The target is the cadherin domain of human Protocadherin-10.

Target sequence: QLHYTVQEEQEHGTFVGNIAEDLGLDITKLSARGFQTVPNSRTPYLDLNLETGVLYVNEKIDREQICKQSPSCVLHLEVFLENPLELFQVEIEVLDINDNPPSF

Starting nanobody, numbered sequentially along the chain: EVQLVESGGGLVQPGGSLTLSCAASGFIDNLYLDAWYRQAPGKKRELVAGVFGDGITRYMDSVKGRFTISRDNAKNSVYLQMNSLRAEDTAVYYCAALILPRPYVNEFYWGQGTLVTVSS

Predicted complex (target, then binder):
């Protein structure tokens, strides 16, 4: 549902996207709605600030280690909320350090 | 590849009951979530109930106490028992499954839907 990109080898704290803002969520109510990632889909490379909705780099992403020889490198996570009950899918494409955002 | 097939929809009077079934076929490796969604005409699709891989269940508020989701791993099937049905429960119900076939790669599968009509 949501799509982001991030370059590999970025430092801890690098901004990826604001999931809460992009879903139109009221950030003052995220905690009350149990805003979180689905527990078994978590990755060490990305982390979600549950108070602000910001998705950021947690560990430097080595594209070769996680995607190896694949021509595309996409990480997936799911975000869960209650009241009302909702599940959102998030895709994060990991770009090679030498890739430029769209090339014509 | 996983395929999901719903059944059990139909016409029922208010206060009645129905059981929806969702049978999965194909290879299922790491099942994280089975869920039922519904979509009424002109409305947004909404998550009704889910059962996670650890067995924990969650329900939308308006169905709590009336609907029960359950999974039968031997039959690769998930069920939604719907009791005390109301007109507002009228919708097409969709089964969904979230599977993690590889680390950090999720696949989300949908059934084709089964219609539930609650009408006197």
């Amino acid at each position: 549902q949501l799509h982001y990109t991030v370059q590999e080898e970025q430092e801890h704290g690098t901004f990826v996207g604001n999931i809460a803002e992009d879903l139109g969520l009221d950030i003052t109510k995220l905690s009350a709605r149990g805003f979180q990632t689905v527990p078994n889909s978590r990755t060490p490379y990305l982390d979600l600030n549950l108070e602000t909705g910001v998705l950021y780099v947690n560990e430097k992403i080595d594209r070769e280690q996680i995607c190896k020889q694949s021509p595309s490198c996409v990480l997936h996570l799911e975000v869960f909320l209650e009241n009302p009950l909702e599940l959102f899918q998030v895709e994060i494409e990991v770009l090679d350090i030498n890739d430029n955002p769209p090339s014509f | 590849e996983v395929q999901l097939v719903e059944s059990g929809g139909g016409l029922v009077q208010p206060g009645g009951s129905l059981t929806l079934s969702c049978a999965a076929s194909g290879f299922i490796d790491n099942l994280y979530l089975d869920a039922w969604y519904r979509q009424a005409p002109g409305k947004k699709r909404e998550l009704v109930a889910g059962v996670f891989g650890d067995g924990i269940t969650r329900y939308m508020d308006s169905v709590k106490g009336r609907f029960t989701i359950s999974r039968d791993n031997a039959k690769n099937s998930v069920y939604l028992q719907m009791n005390s049905l109301r007109a507002e429960d009228t919708a097409v119900y969709y089964c969904a499954a979230l599977i993690l076939p590889r680390p950090y790669v999720n696949e989300f599968y949908w059934g084709q839907g089964t219609l539930v009509t609650v009408s006197s």

All complexes described here are computer models, so every binding outcome is a prediction rather than a measurement.

## Variant 1: F108I

F108, in the binder's CDR3, rests against target L87 and Q89. With isoleucine there, the nanobody is predicted to bind worse, and the starting design remains the baseline. The variant cannot be placed reliably on the target, so its contacts offer no explanation.

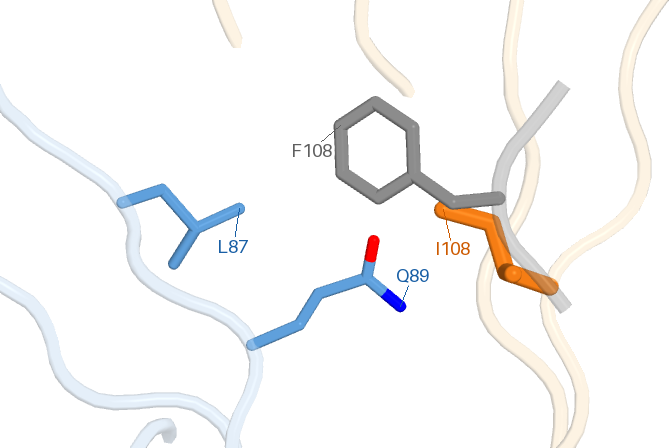
F108I beside target L87 and Q89, with the old side chain in gray, the new one in orange and target residues in blue. In every panel, a dashed line is a polar contact in that particular model; the text follows the consensus of the predictions, so the two can differ.

## Variant 2: Y104T

Binder Y104, also in CDR3, lies against target T43, P44 and Y45, and its backbone hydrogen-bonds to that of target H76. Threonine scores below the baseline and is dropped. No dependable binding mode emerges. The short side chain probably cannot cover the surface that an aromatic ring spans.

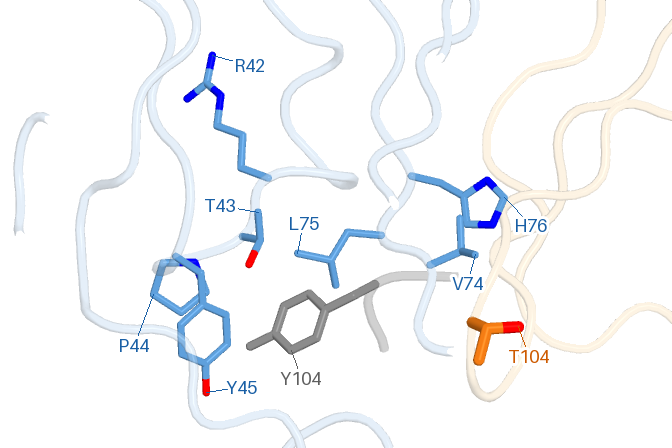
Y104T laid onto the baseline pose, with target R42 to Y45 and V74 to H76.

## Variant 3: R58M

In CDR2, binder R58 contacts target F80 and forms a salt bridge with target E82. The modelled interface deteriorates with methionine, so arginine stays. The variant's placement is uncertain, but a wholly nonpolar side chain may be a poor neighbor for the acidic E82.

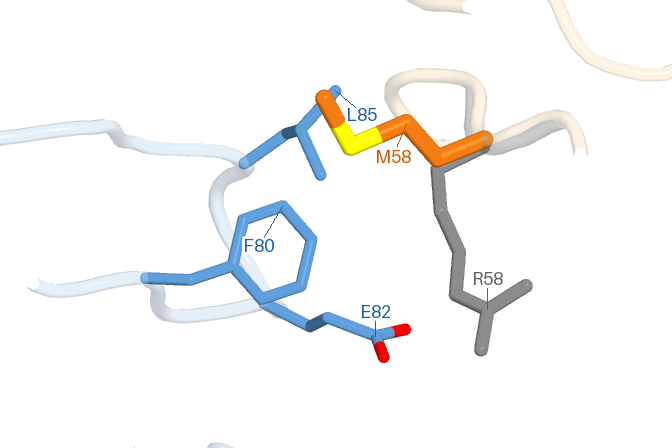
R58M superimposed on the baseline pose, near target F80, E82 and L85.

## Variant 4: Y32L

Y32, in the binder's CDR1, touches target N40 and S41 and hydrogen-bonds to the N40 backbone. The leucine variant is predicted to bind far better and becomes the baseline.

L32 keeps both contacts while giving up the hydrogen bond. Its smaller side chain probably fits this target loop more comfortably than the tyrosine ring, and that fit seems to be worth more than the bond.

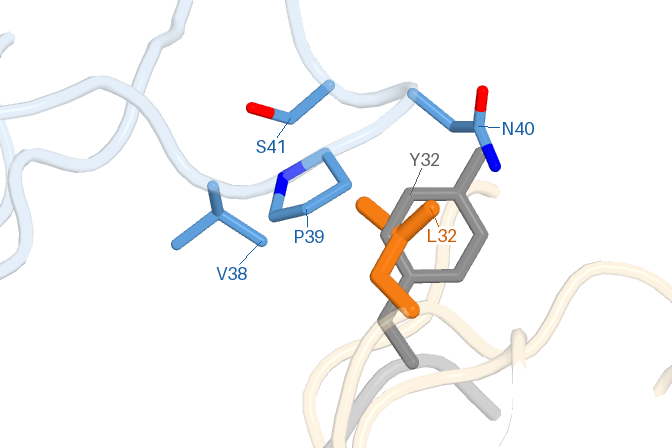
Y32L against the target loop from V38 to S41.

## Variant 5: F108I

With L32 in place, binder F108, the neighbor of target L87 and Q89, is again changed to isoleucine. The modelled interface improves, and the baseline now carries Y32L and F108I.

I108 only grazes those target residues, so direct contacts do not explain the gain. Variants 1 and 5 differ only at binder position 32, which shows that the effect of a change can depend on the rest of the sequence. Perhaps L32 lets the nanobody sit in a way that favors less bulk at 108.

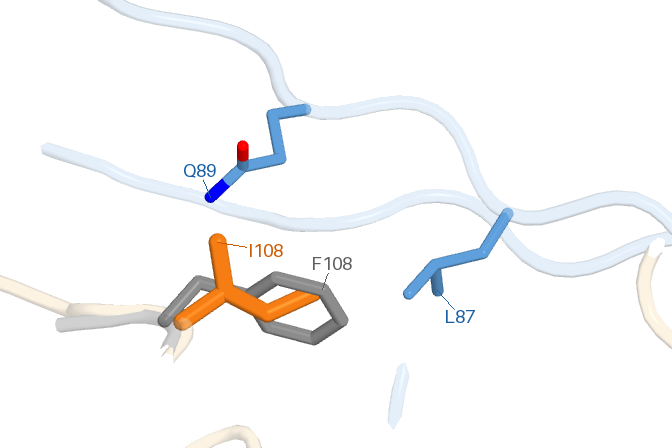
F108I next to target L87 and Q89.

## Variant 6: I108T

Binder I108, in light contact with target L87 and Q89, becomes the smaller, polar threonine. This variant scores far below the baseline and is set aside.

T108 gains a hydrogen bond to Q89. Elsewhere, binder L98 loses target V38, and binder N106 loses its backbone hydrogen bond to target H76. The new bond may come at the cost of a poorer seating of CDR3.

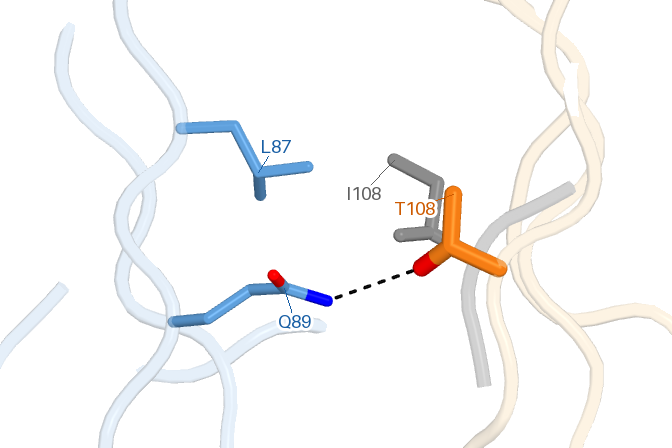
I108T with target L87 and Q89.

## Variant 7: F52K

F52, in the binder's CDR2, covers target V38, P39 and F80. Lysine is predicted to bind far worse, and phenylalanine is retained. The model settles on no trustworthy arrangement. A flexible, charged side chain is probably a poor substitute for a flat ring on this hydrophobic patch.

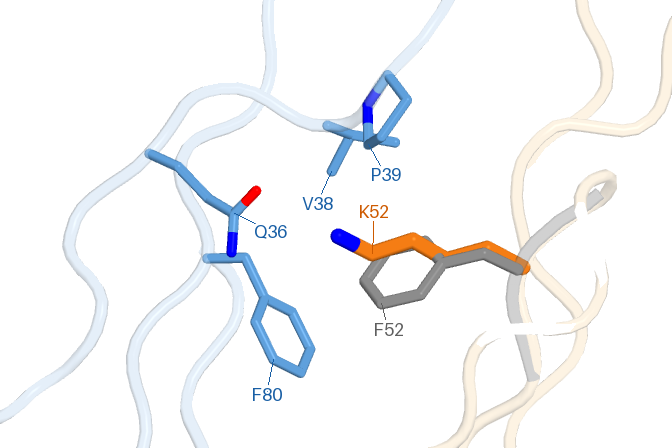
F52K laid onto the baseline pose, with target Q36, V38, P39 and F80.

## Variant 8: R58N

In the current baseline, binder R58 touches target F80, E82 and L85, with its salt bridge to E82 intact. Asparagine scores about level with it and is not adopted.

N58 still meets F80 and L85 but no longer reaches E82. The salt bridge therefore looks dispensable, at least when the replacement is compact and polar.

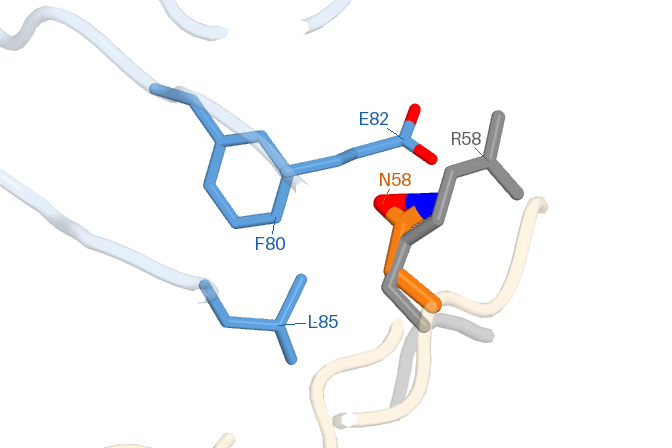
R58N among target F80, E82 and L85.

## Variant 9: L32V

Binder L32, which sits against target N40 and S41, is shortened to valine. The modelled interface deteriorates sharply, so leucine stays.

V32 touches N40 alone, and binder L98 loses its contact with target V38. Valine branches closer to the backbone and seems to lack the reach to meet both loop residues.

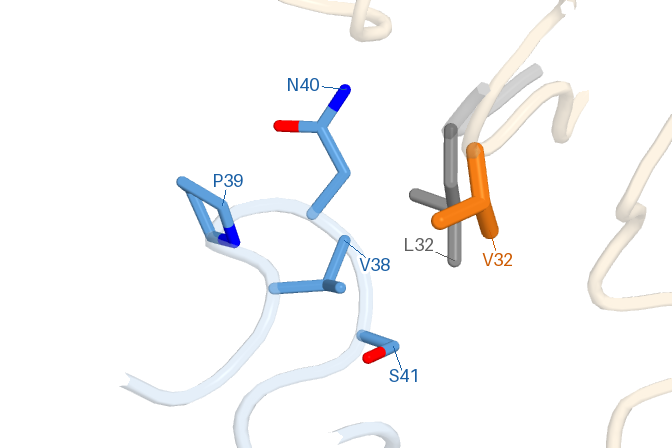
L32V beside target V38, P39, N40 and S41.

## Variant 10: D54N

D54, in the binder's CDR2, has no consistent partner on the target. Changing it to asparagine leaves predicted binding essentially unchanged, and the baseline keeps aspartate. N54 just brushes target P39, which suggests that charge matters little at this peripheral position.

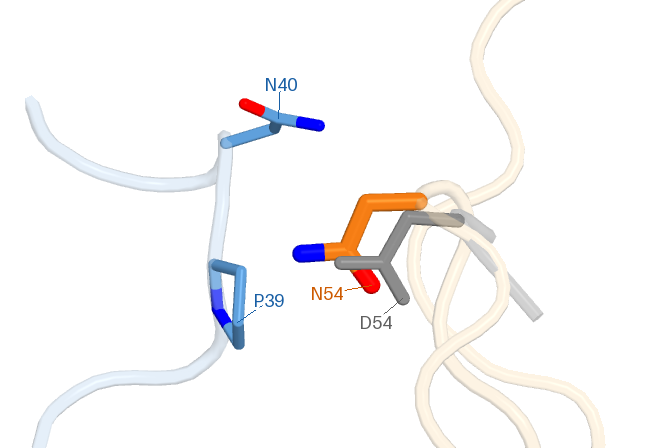
D54N near target P39 and N40.

## Variant 11: Y104F

Binder Y104 now contacts target T43, P44, Y45 and L75, alongside its backbone hydrogen bond with target H76. Phenylalanine, which lacks only the hydroxyl, scores on a par with the baseline, and tyrosine is kept.

F104 preserves all of these interactions. Read together with Y104T, this points to the ring as the useful part of the side chain.

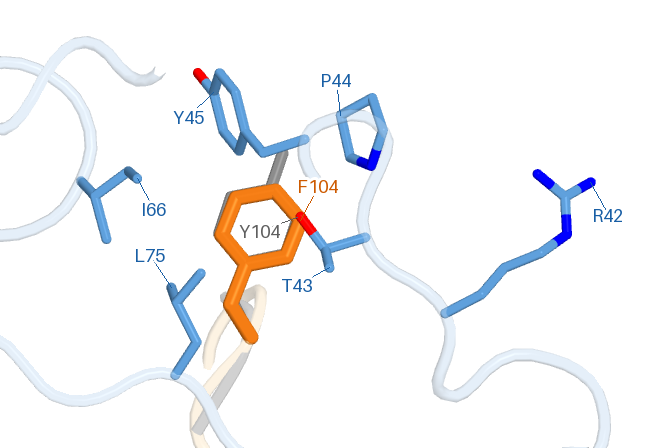
Y104F with target R42 to Y45, I66 and L75.

## Variant 12: R58F

Phenylalanine replaces binder R58, which lies against target F80 and L85 and pairs with target E82. The variant is predicted to bind far worse and is discarded.

Its position on the target is too uncertain to assign contacts. Asparagine is tolerated here while methionine and phenylalanine are not, so the site may prefer a polar residue despite its hydrophobic neighbors.

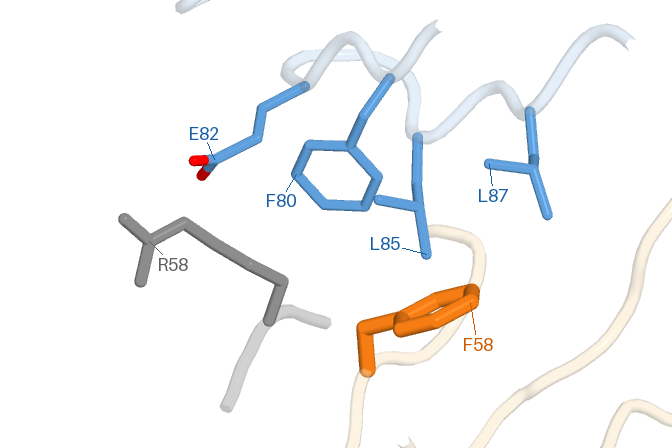
R58F overlaid on the baseline pose, with target F80, E82, L85 and L87.

## Variant 13: L100R

L100, in the binder's CDR3, makes only glancing contact with target N40. Arginine scores above the baseline, and L100R is carried forward with Y32L and F108I.

R100 hydrogen-bonds to the backbone of target S41 and R42. Binder L33, M60 and Y104 gain contacts with target F80, L85 and I66, respectively, although Y104 loses target P44. Arginine's length and hydrogen-bond donors probably let it engage backbone carbonyls that leucine cannot use.

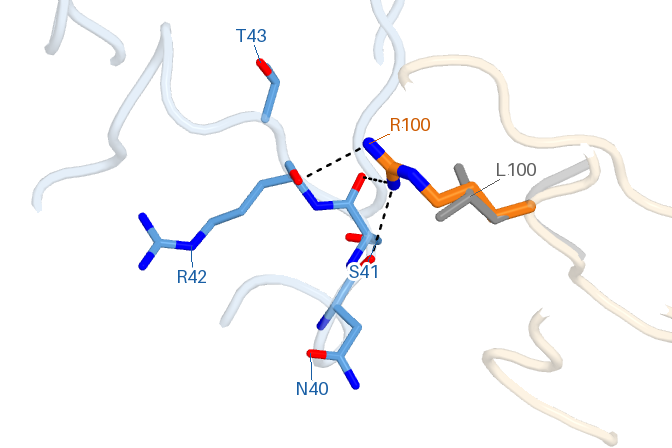
L100R along the target loop from N40 to T43.

## Variant 14: L32T

Binder L32, still in contact with target N40 and S41, becomes threonine. The result falls far below the baseline and is not kept.

Like valine, T32 reaches only N40. Binder L33 and L47 both lose target F80 and binder L98 loses target V38, while binder Y104 regains target P44. Since polar threonine and nonpolar valine both fare badly, their short, branched shape is the likely problem.

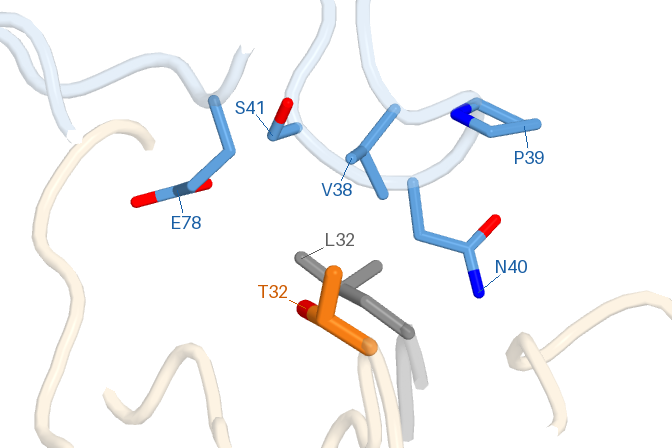
L32T with target V38 to S41 and E78.

## Variant 15: L98P

In CDR3, binder L98 touches target V38 and E78. With proline, the modelled interface deteriorates severely, and the baseline stands. No reliable bound arrangement is found. Proline shortens the side chain and restricts the backbone, and either effect could unsettle the loop.

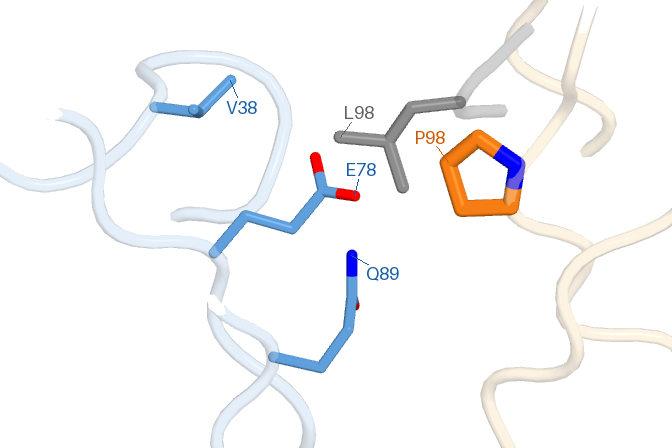
L98P superimposed on the baseline pose, near target V38, E78 and Q89.

## Variant 16: I108T

In the baseline containing R100, binder I108 rests against target Q89. Threonine on this background is predicted to bind worse, so isoleucine remains.

This time T108 makes no lasting contact with the target. Binder L33 and L47 lose target F80, and binder M60 loses target L85. On both backgrounds threonine costs contacts elsewhere, suggesting that position 108 influences how the whole nanobody sits.

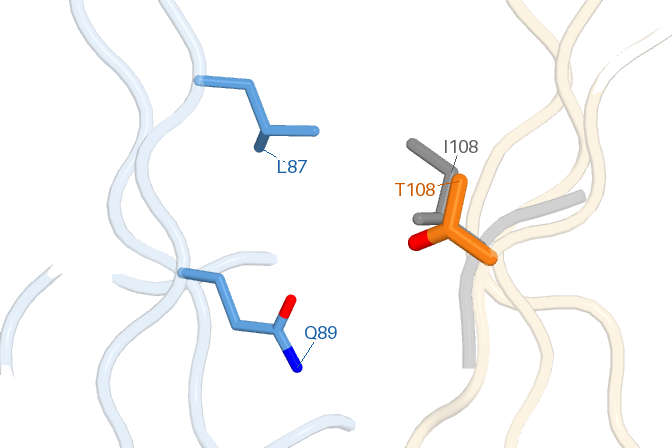
I108T alongside target L87 and Q89.

## Variant 17: F52I

Binder F52, spanning target V38, P39 and F80, is changed to isoleucine. The variant scores far below the baseline and is dropped.

I52 retains only P39. Binder R58 picks up target L85 as binder M60 loses it, and binder Y104 regains target P44. Hydrophobicity alone appears insufficient here, probably because covering the patch takes the breadth of a ring.

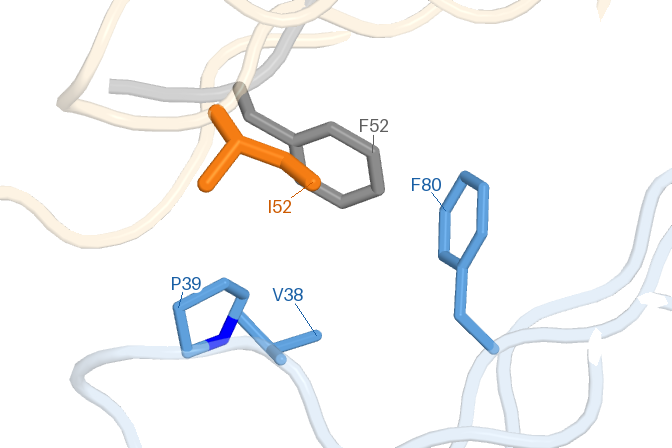
F52I facing target V38, P39 and F80.

## Variant 18: D29S

D29, in the binder's CDR1, makes no persistent contact with the target. The modelled interface holds about steady with serine, and the change is not carried forward. S29 also stays clear of the target, which likely explains why losing the charge has little effect.

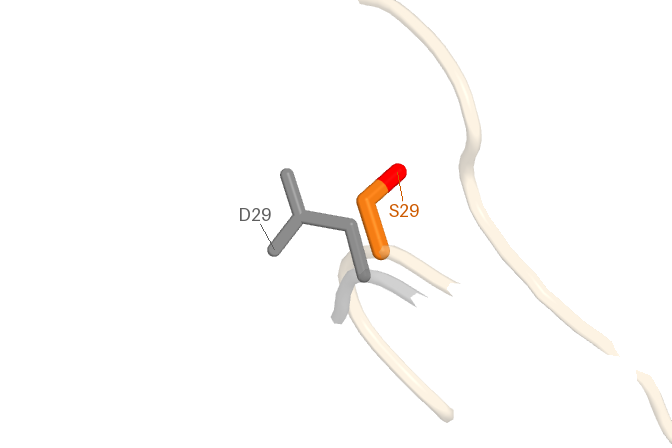
D29S, with no target residue near enough to be drawn.

## Variant 19: F52Y

Tyrosine adds a hydroxyl to binder F52, whose ring lies over target V38, P39 and F80. This variant is predicted to bind far worse, and phenylalanine stays.

Y52 keeps V38 and P39 but loses F80. Binder R58, M60 and L98 lose close contact with target E82, L85 and V38, respectively, while binder Y104 regains target P44. The patch may have neither room nor a polar partner for the hydroxyl, forcing the binder to shift.

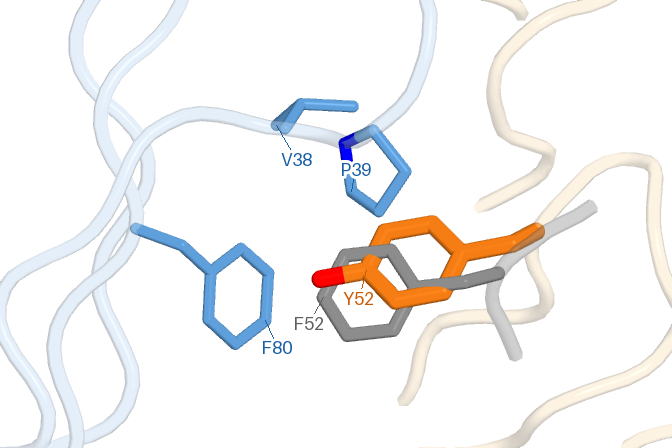
F52Y against target V38, P39 and F80.

## The best design and what the target favors

The best design combines Y32L, F108I and L100R. It is predicted to bind far better than the starting nanobody, and its interface is modelled with confidence.

Its sequence: EVQLVESGGGLVQPGGSLTLSCAASGFIDNLLLDAWYRQAPGKKRELVAGVFGDGITRYMDSVKGRFTISRDNAKNSVYLQMNSLRAEDTAVYYCAALIRPRPYVNEIYWGQGTLVTVSS

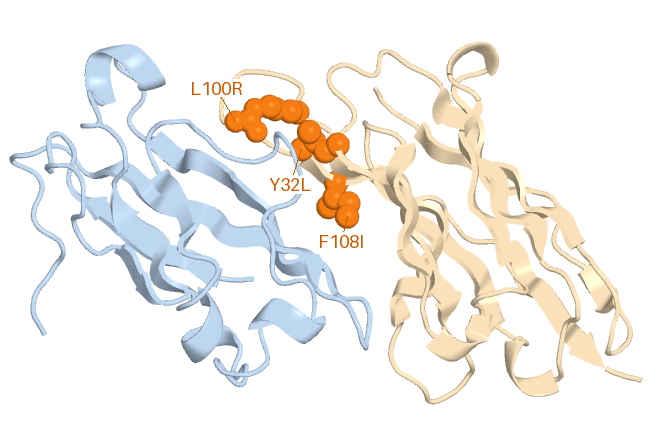
The whole final complex, with the target in pale blue, the binder in pale orange and the side chains changed by Y32L, L100R and F108I as orange spheres.

Along the target loop from N40 to R42, the predictions favor leucine at binder position 32 for its fit and arginine at 100 for hydrogen bonds to the target backbone. Over target V38, P39 and F80, they favor phenylalanine at binder 52. Binder L33, L47 and M60 extend the hydrophobic contact across target F80, L85 and L87, though none of them is varied here.

In the rest of CDR3, the models prefer leucine at 98, an aromatic ring at 104 and, once L32 is present, isoleucine at 108. Binder Y104 and N106 tie this loop to the target strand carrying H76 and E78 through hydrogen bonds. Binder 58 accepts polar arginine or asparagine, and binder 29 and 54 each tolerate losing their charge.

The predictions argue against tyrosine or short, branched residues at binder 32, lysine, isoleucine or tyrosine at 52, nonpolar residues at 58, proline at 98, and threonine at 104 or 108. They generally favor side chains that fit their own site while preserving contacts across the rest of the interface.